# Designing a minibinder for a DUF1569 domain-containing protein

The target is a DUF1569 domain-containing protein from Planctomycetota.

Target sequence: MDRRDLLFRNLDDAVADCKMLSESGYVRNGNWSLGQICLHMRLTIDANMDGYPLWMSVGLPLRPVLRKFLLPRLLRGDSPTGLKTAGIFVPPADANDLTEIEAFAKCVDRFHSHSGRLYPHPGFGRLPKDEFEQFHAAHTSHHLSFLAPRTEDDSSN

Starting binder sequence: NLERALRDLRRAYRRAFRRFRRRLRDGMSFPDALLEFAIALYNAMEAIAAGEDVDEVDDDSWF

Modelled complex:
Amino acid sequence: MDRRDLLFRNLDDAVADCKMLSESGYVRNGNWSLGQICLHMRLTIDANMDGYPLWMSVGLPLRPVLRKFLLPRLLRGDSPTGLKTAGIFVPPADANDLTEIEAFAKCVDRFHSHSGRLYPHPGFGRLPKDEFEQFHAAHTSHHLSFLAPRTEDDSSN
Amino acid sequence: NLERALRDLRRAYRRAFRRFRRRLRDGMSFPDALLEFAIALYNAMEAIAAGEDVDEVDDDSWF
């Protein structure tokens, strides 16, 4: 599998990578375009600030196992296979790169300015804001790892 | 419909537990097998609650 080795420590670096990919162009090694990734990140970070549908609490009994064994892996960039995206967070295929990069950047600004409590994550429960930023940055790294910036060799095709 | 949801959950549980036992027999560590089992149940519970396909899995995605 042809993936970049990425682990952003903050969301500003994640936004910067999106802008670099837009400027250089990219090769898509996964299922989602840059616009889809940015939209997905916006939807999930917005929900962290604004709330999750109540039905996503059905996984509450599994949170101790997921927090203990999954969350540390995700924070260090070691994502296991088999993680499913809830349908409300699946980005439509026609998401526009430039539009969604701008919206993601605004979402990150809102997250940084957010002074209220963040909602418990459906899989991990409550986390401090700094740990949530680390989680969102790692999550963005995971998705952006499937995009490779174009190089001189790629442009010869 | 609660009856359909309970049937689907029971089916998903049986499938995940069979896989869990197989992983342990094949030498997977208990924490790794437990995590795989927990992820499978989590995916199924959320899919059933959302009215989505229980068997769908996407390696590109997180929660």

All structures and binding outcomes here are computational predictions, and none has been measured.

## The binder's loop and second helix

Design 1. Should I expect phenylalanine in place of Asp53, a binder loop residue that only grazes target Lys84, to boost binding?

Result: No, expect a decline, so the starting binder remains the reference, the best design so far. Phe53 finds no steady partner, and neighbouring binder Glu52 loses its salt bridge to target Lys84 and its hydrogen bond to the backbone of target Gly87. A hydrophobic ring with nowhere to bury itself may unsettle the loop.

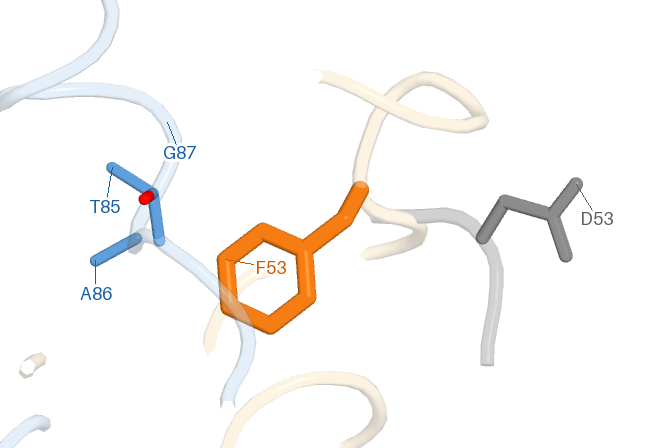
Phenylalanine (orange) in place of binder Asp53 (gray), with target Thr85, Ala86 and Gly87 in blue. Here and below, any dashes link polar atoms that lie close in one sampled model; a bond that most other predictions lack is treated as absent in the text.

Design 2. Ala38, on the binder's second helix, rests against target Val65. Would a variant with asparagine in its place be preferred over the reference?

Result: No, the reference is predicted to bind far better. The variant cannot be placed reliably on the target, so its contacts are unknown. A larger, polar amide probably fits poorly against this hydrophobic surface.

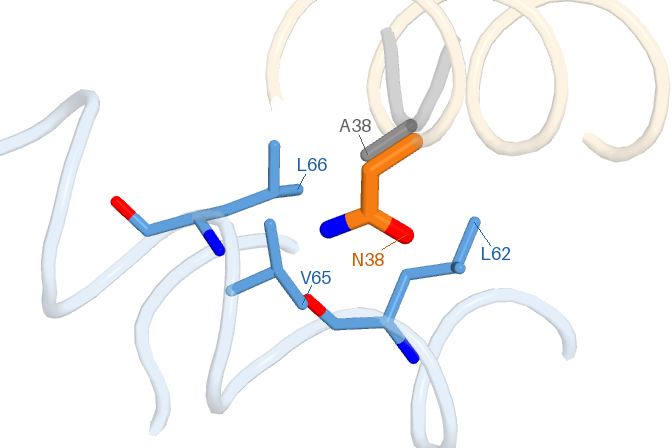
Asparagine in place of binder Ala38, laid onto the reference pose, with target Leu62, Val65 and Leu66.

Design 3. Binder Ile39 leans on target Leu83. Is the binder predicted to bind better with phenylalanine in place of Ile39?

Result: No, far worse. No trustworthy binding arrangement emerges, so the reason is a guess: the rigid ring may need more room than the branched aliphatic side chain it replaces.

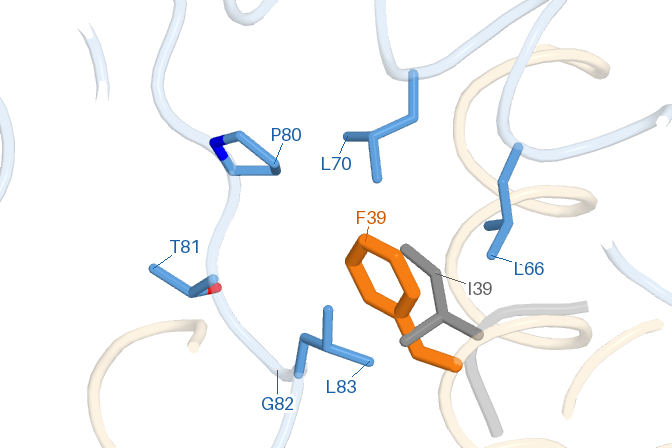
Phenylalanine in place of binder Ile39, with target Leu66, Leu70 and Pro80 through Leu83.

## The binder's tail and the region around target Lys84

Design 4. Binder Trp62 nestles among target Leu74, Ser79, Leu83, Phe135, Ala138, His139 and His142, and hydrogen-bonds to Ser79. Is predicted binding impaired by tyrosine in place of Trp62?

Result: Not at all; it is predicted to be enhanced, and this design becomes the reference. Tyr62 gives up the Ser79 hydrogen bond and the packing against Leu83 and Ala138, but its backbone now bonds to that of Leu83. Binder Glu46 also gains contact with target Met56, and binder Val57 with target Lys84. The smaller ring may let the tail settle more comfortably.

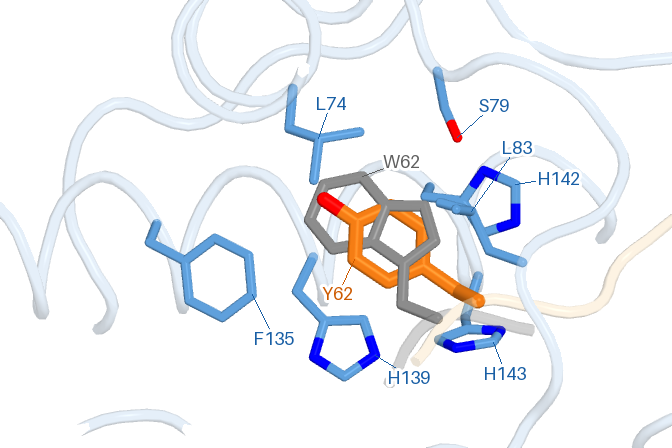
Tyrosine in place of binder Trp62, with target Leu74, Ser79, Leu83, Phe135, His139 and His142.

Design 5. Binder Asn43 hydrogen-bonds to the backbone of target Gly82 and Lys84, while binder Glu56 merely brushes Lys84. Are arginine in place of Asn43 and valine in place of Glu56 tolerated without loss of predicted affinity?

Result: No, much of the predicted affinity is lost. The modelled complex is too uncertain to read. Arginine may be too long to reproduce asparagine's bonds, although the valine could also contribute.

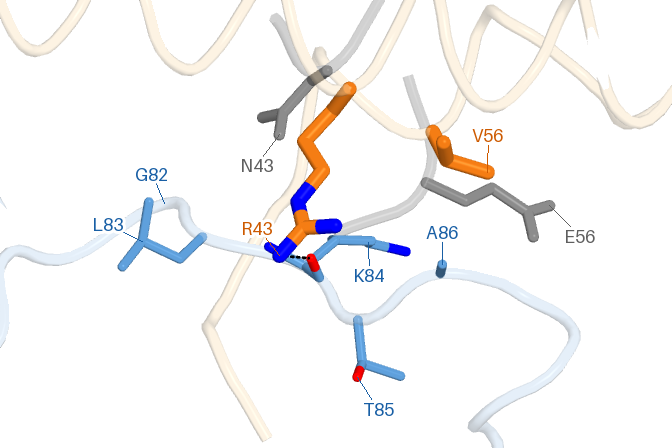
Arginine in place of binder Asn43 and valine in place of Glu56, with target Gly82 through Ala86.

Design 6. Binder Glu52 pairs with target Lys84 and bonds to the backbone of target Gly87. Should I prioritize aspartate in place of Glu52 when choosing which binders to make?

Result: No, deprioritize it; predicted binding falls sharply. Asp52 makes no lasting contact with the target. It has the same charge but is one methylene shorter, which suggests that reach matters here.

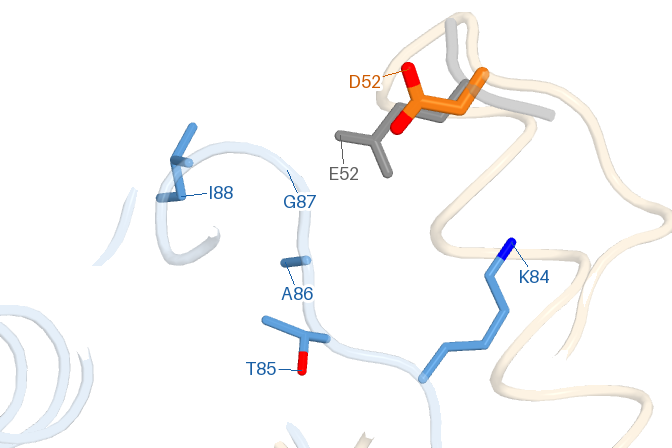
Aspartate in place of binder Glu52, with target Lys84 through Ile88.

## The helix flanks and the loop

Design 7. Binder Pro31 touches target Phe69, and binder Glu46 lies against target Met56. Should I expect isoleucine in place of Pro31 and alanine in place of Glu46 to boost binding?

Result: No, expect a steep decline. Ile31 still meets Phe69, but Ala46 loses Met56 and only skims target Trp55. Hydrogen bonds to target Gly87 and Gly123 also disappear. Either substitution could have disturbed how the helix sits.

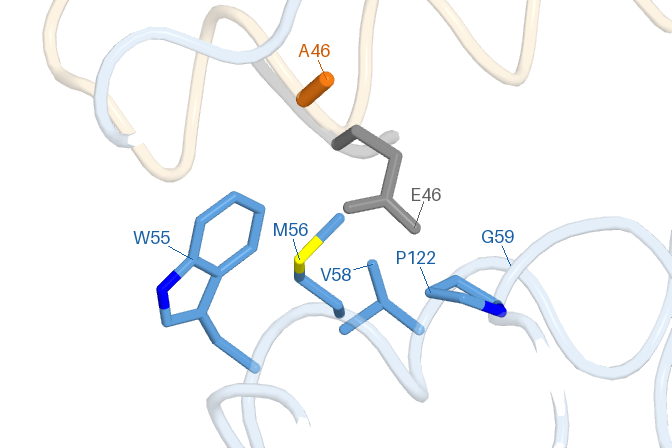
Alanine in place of binder Glu46, with target Trp55, Met56, Val58, Gly59 and Pro122.

Design 8. Binder Pro31 meets target Phe69, while binder Asp53 hardly reaches target Lys84. Would a variant with arginine in place of Pro31 and tryptophan in place of Asp53 be preferred over the reference?

Result: No, the reference is expected to bind far better. The binder shifts, Trp53 has no stable partner, and binder Glu52 loses its salt bridge. Arg31 keeps the Phe69 contact but lies near target Arg76, so charge repulsion may add to a disturbed loop.

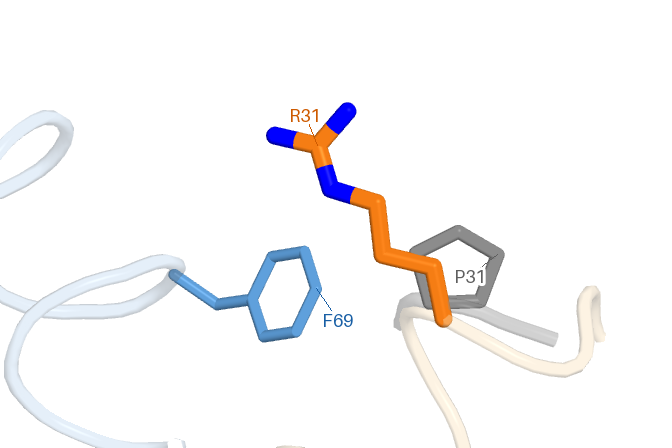
Arginine in place of binder Pro31, with target Phe69.

Design 9. Binder Val57 contacts target Gly82 and Lys84, while binder Asp60 hydrogen-bonds to target Asn31 and touches target Phe146. Is the binder predicted to bind better with tryptophan in place of Val57 and glutamine in place of Asp60?

Result: No, about the same, and neither substitution is carried forward. Trp57 retains only Gly82, while Gln60 keeps the aspartate's interactions and adds target Gly30. Hydrogen bonding may matter more than charge at position 60, though the two substitutions could offset each other.

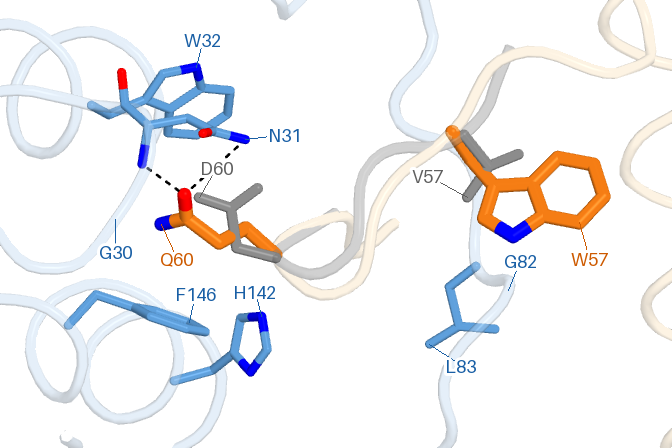
Tryptophan in place of binder Val57 and glutamine in place of Asp60, with target Gly30, Asn31, Gly82, His142 and Phe146.

Design 10. Binder Glu52 engages target Lys84 and Gly87, and binder Asp53 just brushes Lys84. Is predicted binding impaired by glutamine in place of both Glu52 and Asp53?

Result: Yes, the predicted impairment is large. Gln52 makes only a glancing contact with Gly87, and Gln53 holds on to nothing. Glutamine has glutamate's length, so the loss of negative charge, at either or both positions, is a plausible cause.

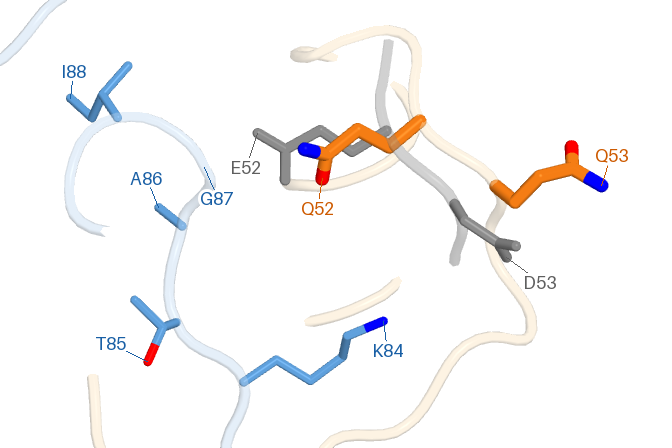
Glutamine in place of binder Glu52 and Asp53, with target Lys84 through Ile88.

Design 11. Binder Val57 rests on target Gly82 and Lys84, and binder Phe63 sits among target Leu70, Leu83, His121 and Phe124. Are glycine in place of Val57 and aspartate in place of Phe63 tolerated without loss of predicted affinity?

Result: No, computed affinity drops heavily. Neither new residue stays in contact with the target. A carboxylate is probably unwelcome in the ring's largely hydrophobic pocket, and glycine may loosen the loop, but their effects cannot be separated.

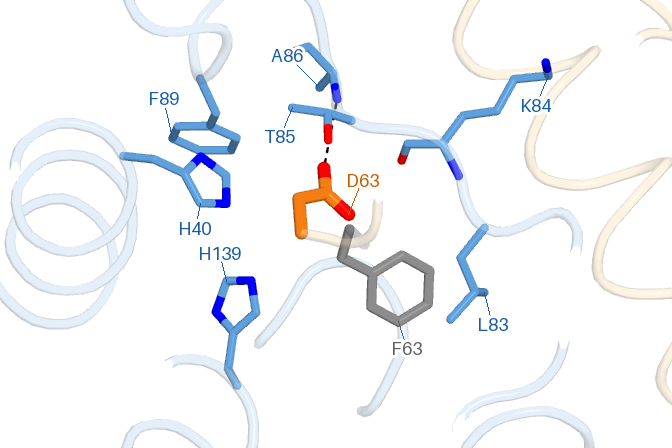
Aspartate in place of binder Phe63, with target His40, Leu83 through Ala86, Phe89 and His139.

## The helix face and the adjoining loop

Design 12. Binder Tyr42 lies against target Gly59, Leu62, Leu66, Pro122 and Gly123, and hydrogen-bonds to the Gly123 backbone. Should I prioritize tryptophan in place of Tyr42?

Result: There is no particular reason to; predicted binding is about the same, and the reference keeps tyrosine. Trp42 touches the same residues without the hydrogen bond, suggesting that aromatic packing does most of the work here.

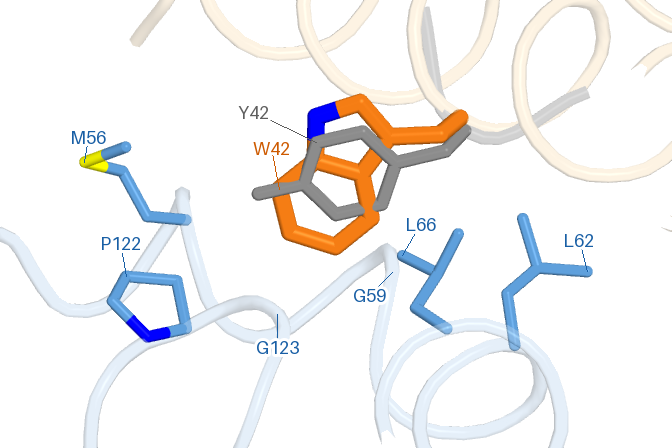
Tryptophan in place of binder Tyr42, with target Gly59, Leu62, Leu66, Pro122 and Gly123.

Design 13. Binder Leu41 makes only slight contact with target Leu62. Should I expect glutamate in place of Leu41 to boost binding?

Result: No, expect a large decline. Glu41 meets target Leu60, Pro61 and Leu62 and bonds to the Leu62 backbone, but binder Tyr42 loses its hold on target Gly59 and Gly123. The new contacts may draw the helix out of position while placing a charge beside hydrophobic residues.

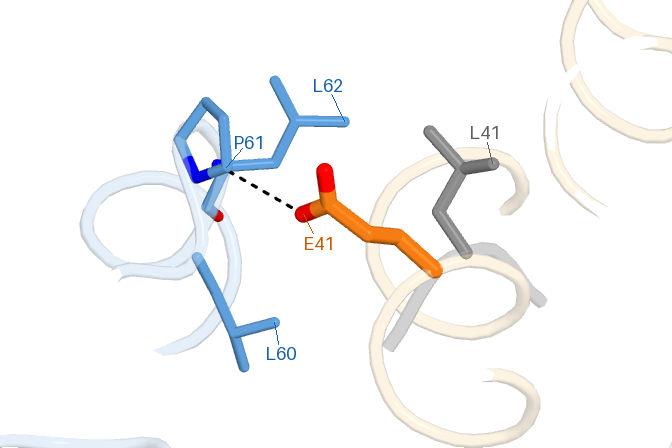
Glutamate in place of binder Leu41, with target Leu60, Pro61 and Leu62.

Design 14. Binder Leu35 presses against target Phe69 and Leu70. Would a variant with serine in place of Leu35 be preferred over the reference?

Result: No, the reference has far better modelled binding. Ser35 still touches both residues and hydrogen-bonds to target Arg73, which also forms a salt bridge with binder Glu36. However, the binder loses its Gly123 hydrogen bond, Met56 contact and Lys84 salt bridge on the target. The polar gains apparently cannot replace leucine's hydrophobic bulk.

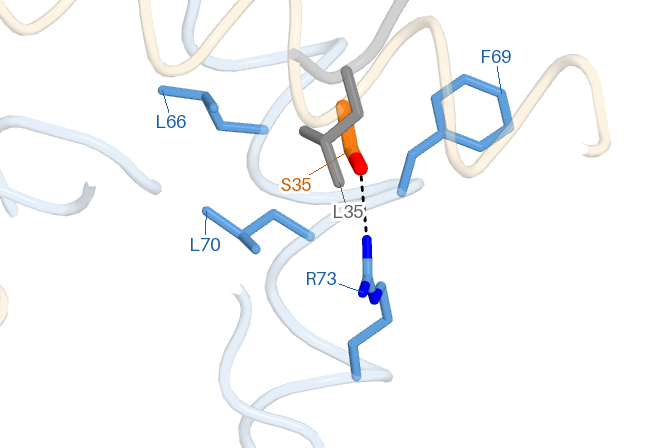
Serine in place of binder Leu35, with target Leu66, Phe69, Leu70 and Arg73.

Design 15. Binder Ala38 sits against target Val65. Is the binder predicted to bind better with leucine in place of Ala38?

Result: No, far worse. Leu38 reaches Val65, but binder Leu34 loses that same partner, and binder Pro31 parts from target Phe69. The bulkier side chain may prop the helix away. Since asparagine also fares badly here, size is the likely common problem.

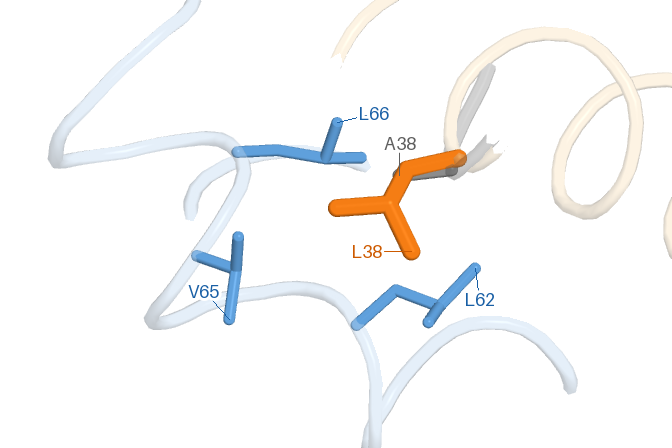
Leucine in place of binder Ala38, with target Leu62, Val65 and Leu66.

Design 16. Binder Ala38 contacts target Val65, and binder Val57 contacts target Gly82 and Lys84. Is predicted binding impaired by serine in place of Ala38 and proline in place of Val57?

Result: Not at all; it is predicted to be enhanced, and both substitutions enter the reference. Ser38 keeps Val65, while Pro57 adds target Leu83 to the valine's contacts. Binder Ile39 gains target Leu70, and binder Ser61 bonds to the Leu83 backbone, although binder Glu52 loses its salt bridge and binder Phe63 leaves target His121. Serine is probably small enough to fit and proline may steady the loop, but neither can be credited alone.

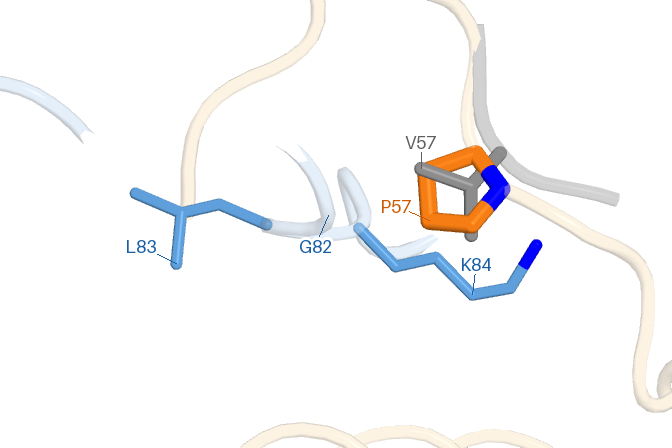
Proline in place of binder Val57, with target Gly82, Leu83 and Lys84.

## The whole interface

Design 16 is the overall best, with serine in place of Ala38, proline in place of Val57 and tyrosine in place of Trp62. Its interface is confidently modelled, and it is predicted to bind far better than the starting binder.

Final binder sequence: NLERALRDLRRAYRRAFRRFRRRLRDGMSFPDALLEFSIALYNAMEAIAAGEDVDEPDDDSYF

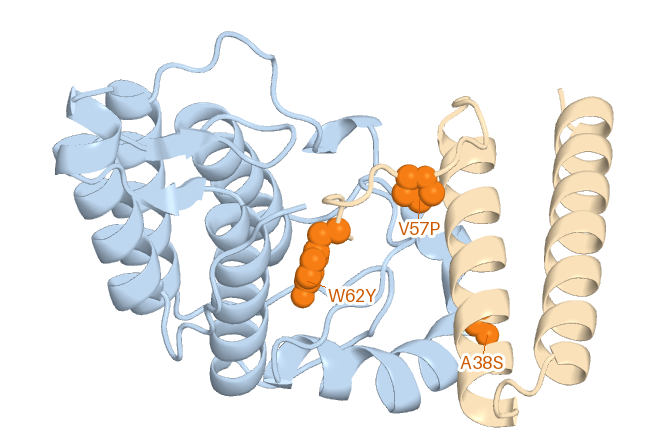
The final complex, with the target pale blue, the binder pale orange and the side chains that differ from the start as orange spheres.

## What this target wants from a binder

Along the binder's second helix, the predictions favor a closely fitting, mostly hydrophobic face. Leu35 and Ile39 cover target Phe69, Leu70 and Leu83, a small residue at 38 faces target Val65, and tyrosine or tryptophan at 42 lies between target Leu62, Leu66 and Pro122. Binder Asn43 and Glu46 look worth keeping, though each is changed only alongside another substitution.

In the binder's loop and tail, they favor glutamate at 52, which reaches target Gly87 even when its salt bridge is absent, and a side chain at 60 that hydrogen-bonds to target Asn31. Tyrosine is preferred to tryptophan at 62. Paired substitutions also support phenylalanine at 63, and proline at 57 together with serine at 38.

The predictions argue against extra bulk at binder positions 38 and 39, serine at 35, glutamate at 41, a shorter side chain at 52, an aromatic ring at 53, and neutralizing 52 and 53 together. They also give no reason to pursue new polar contacts at the expense of the helix's hydrophobic fit.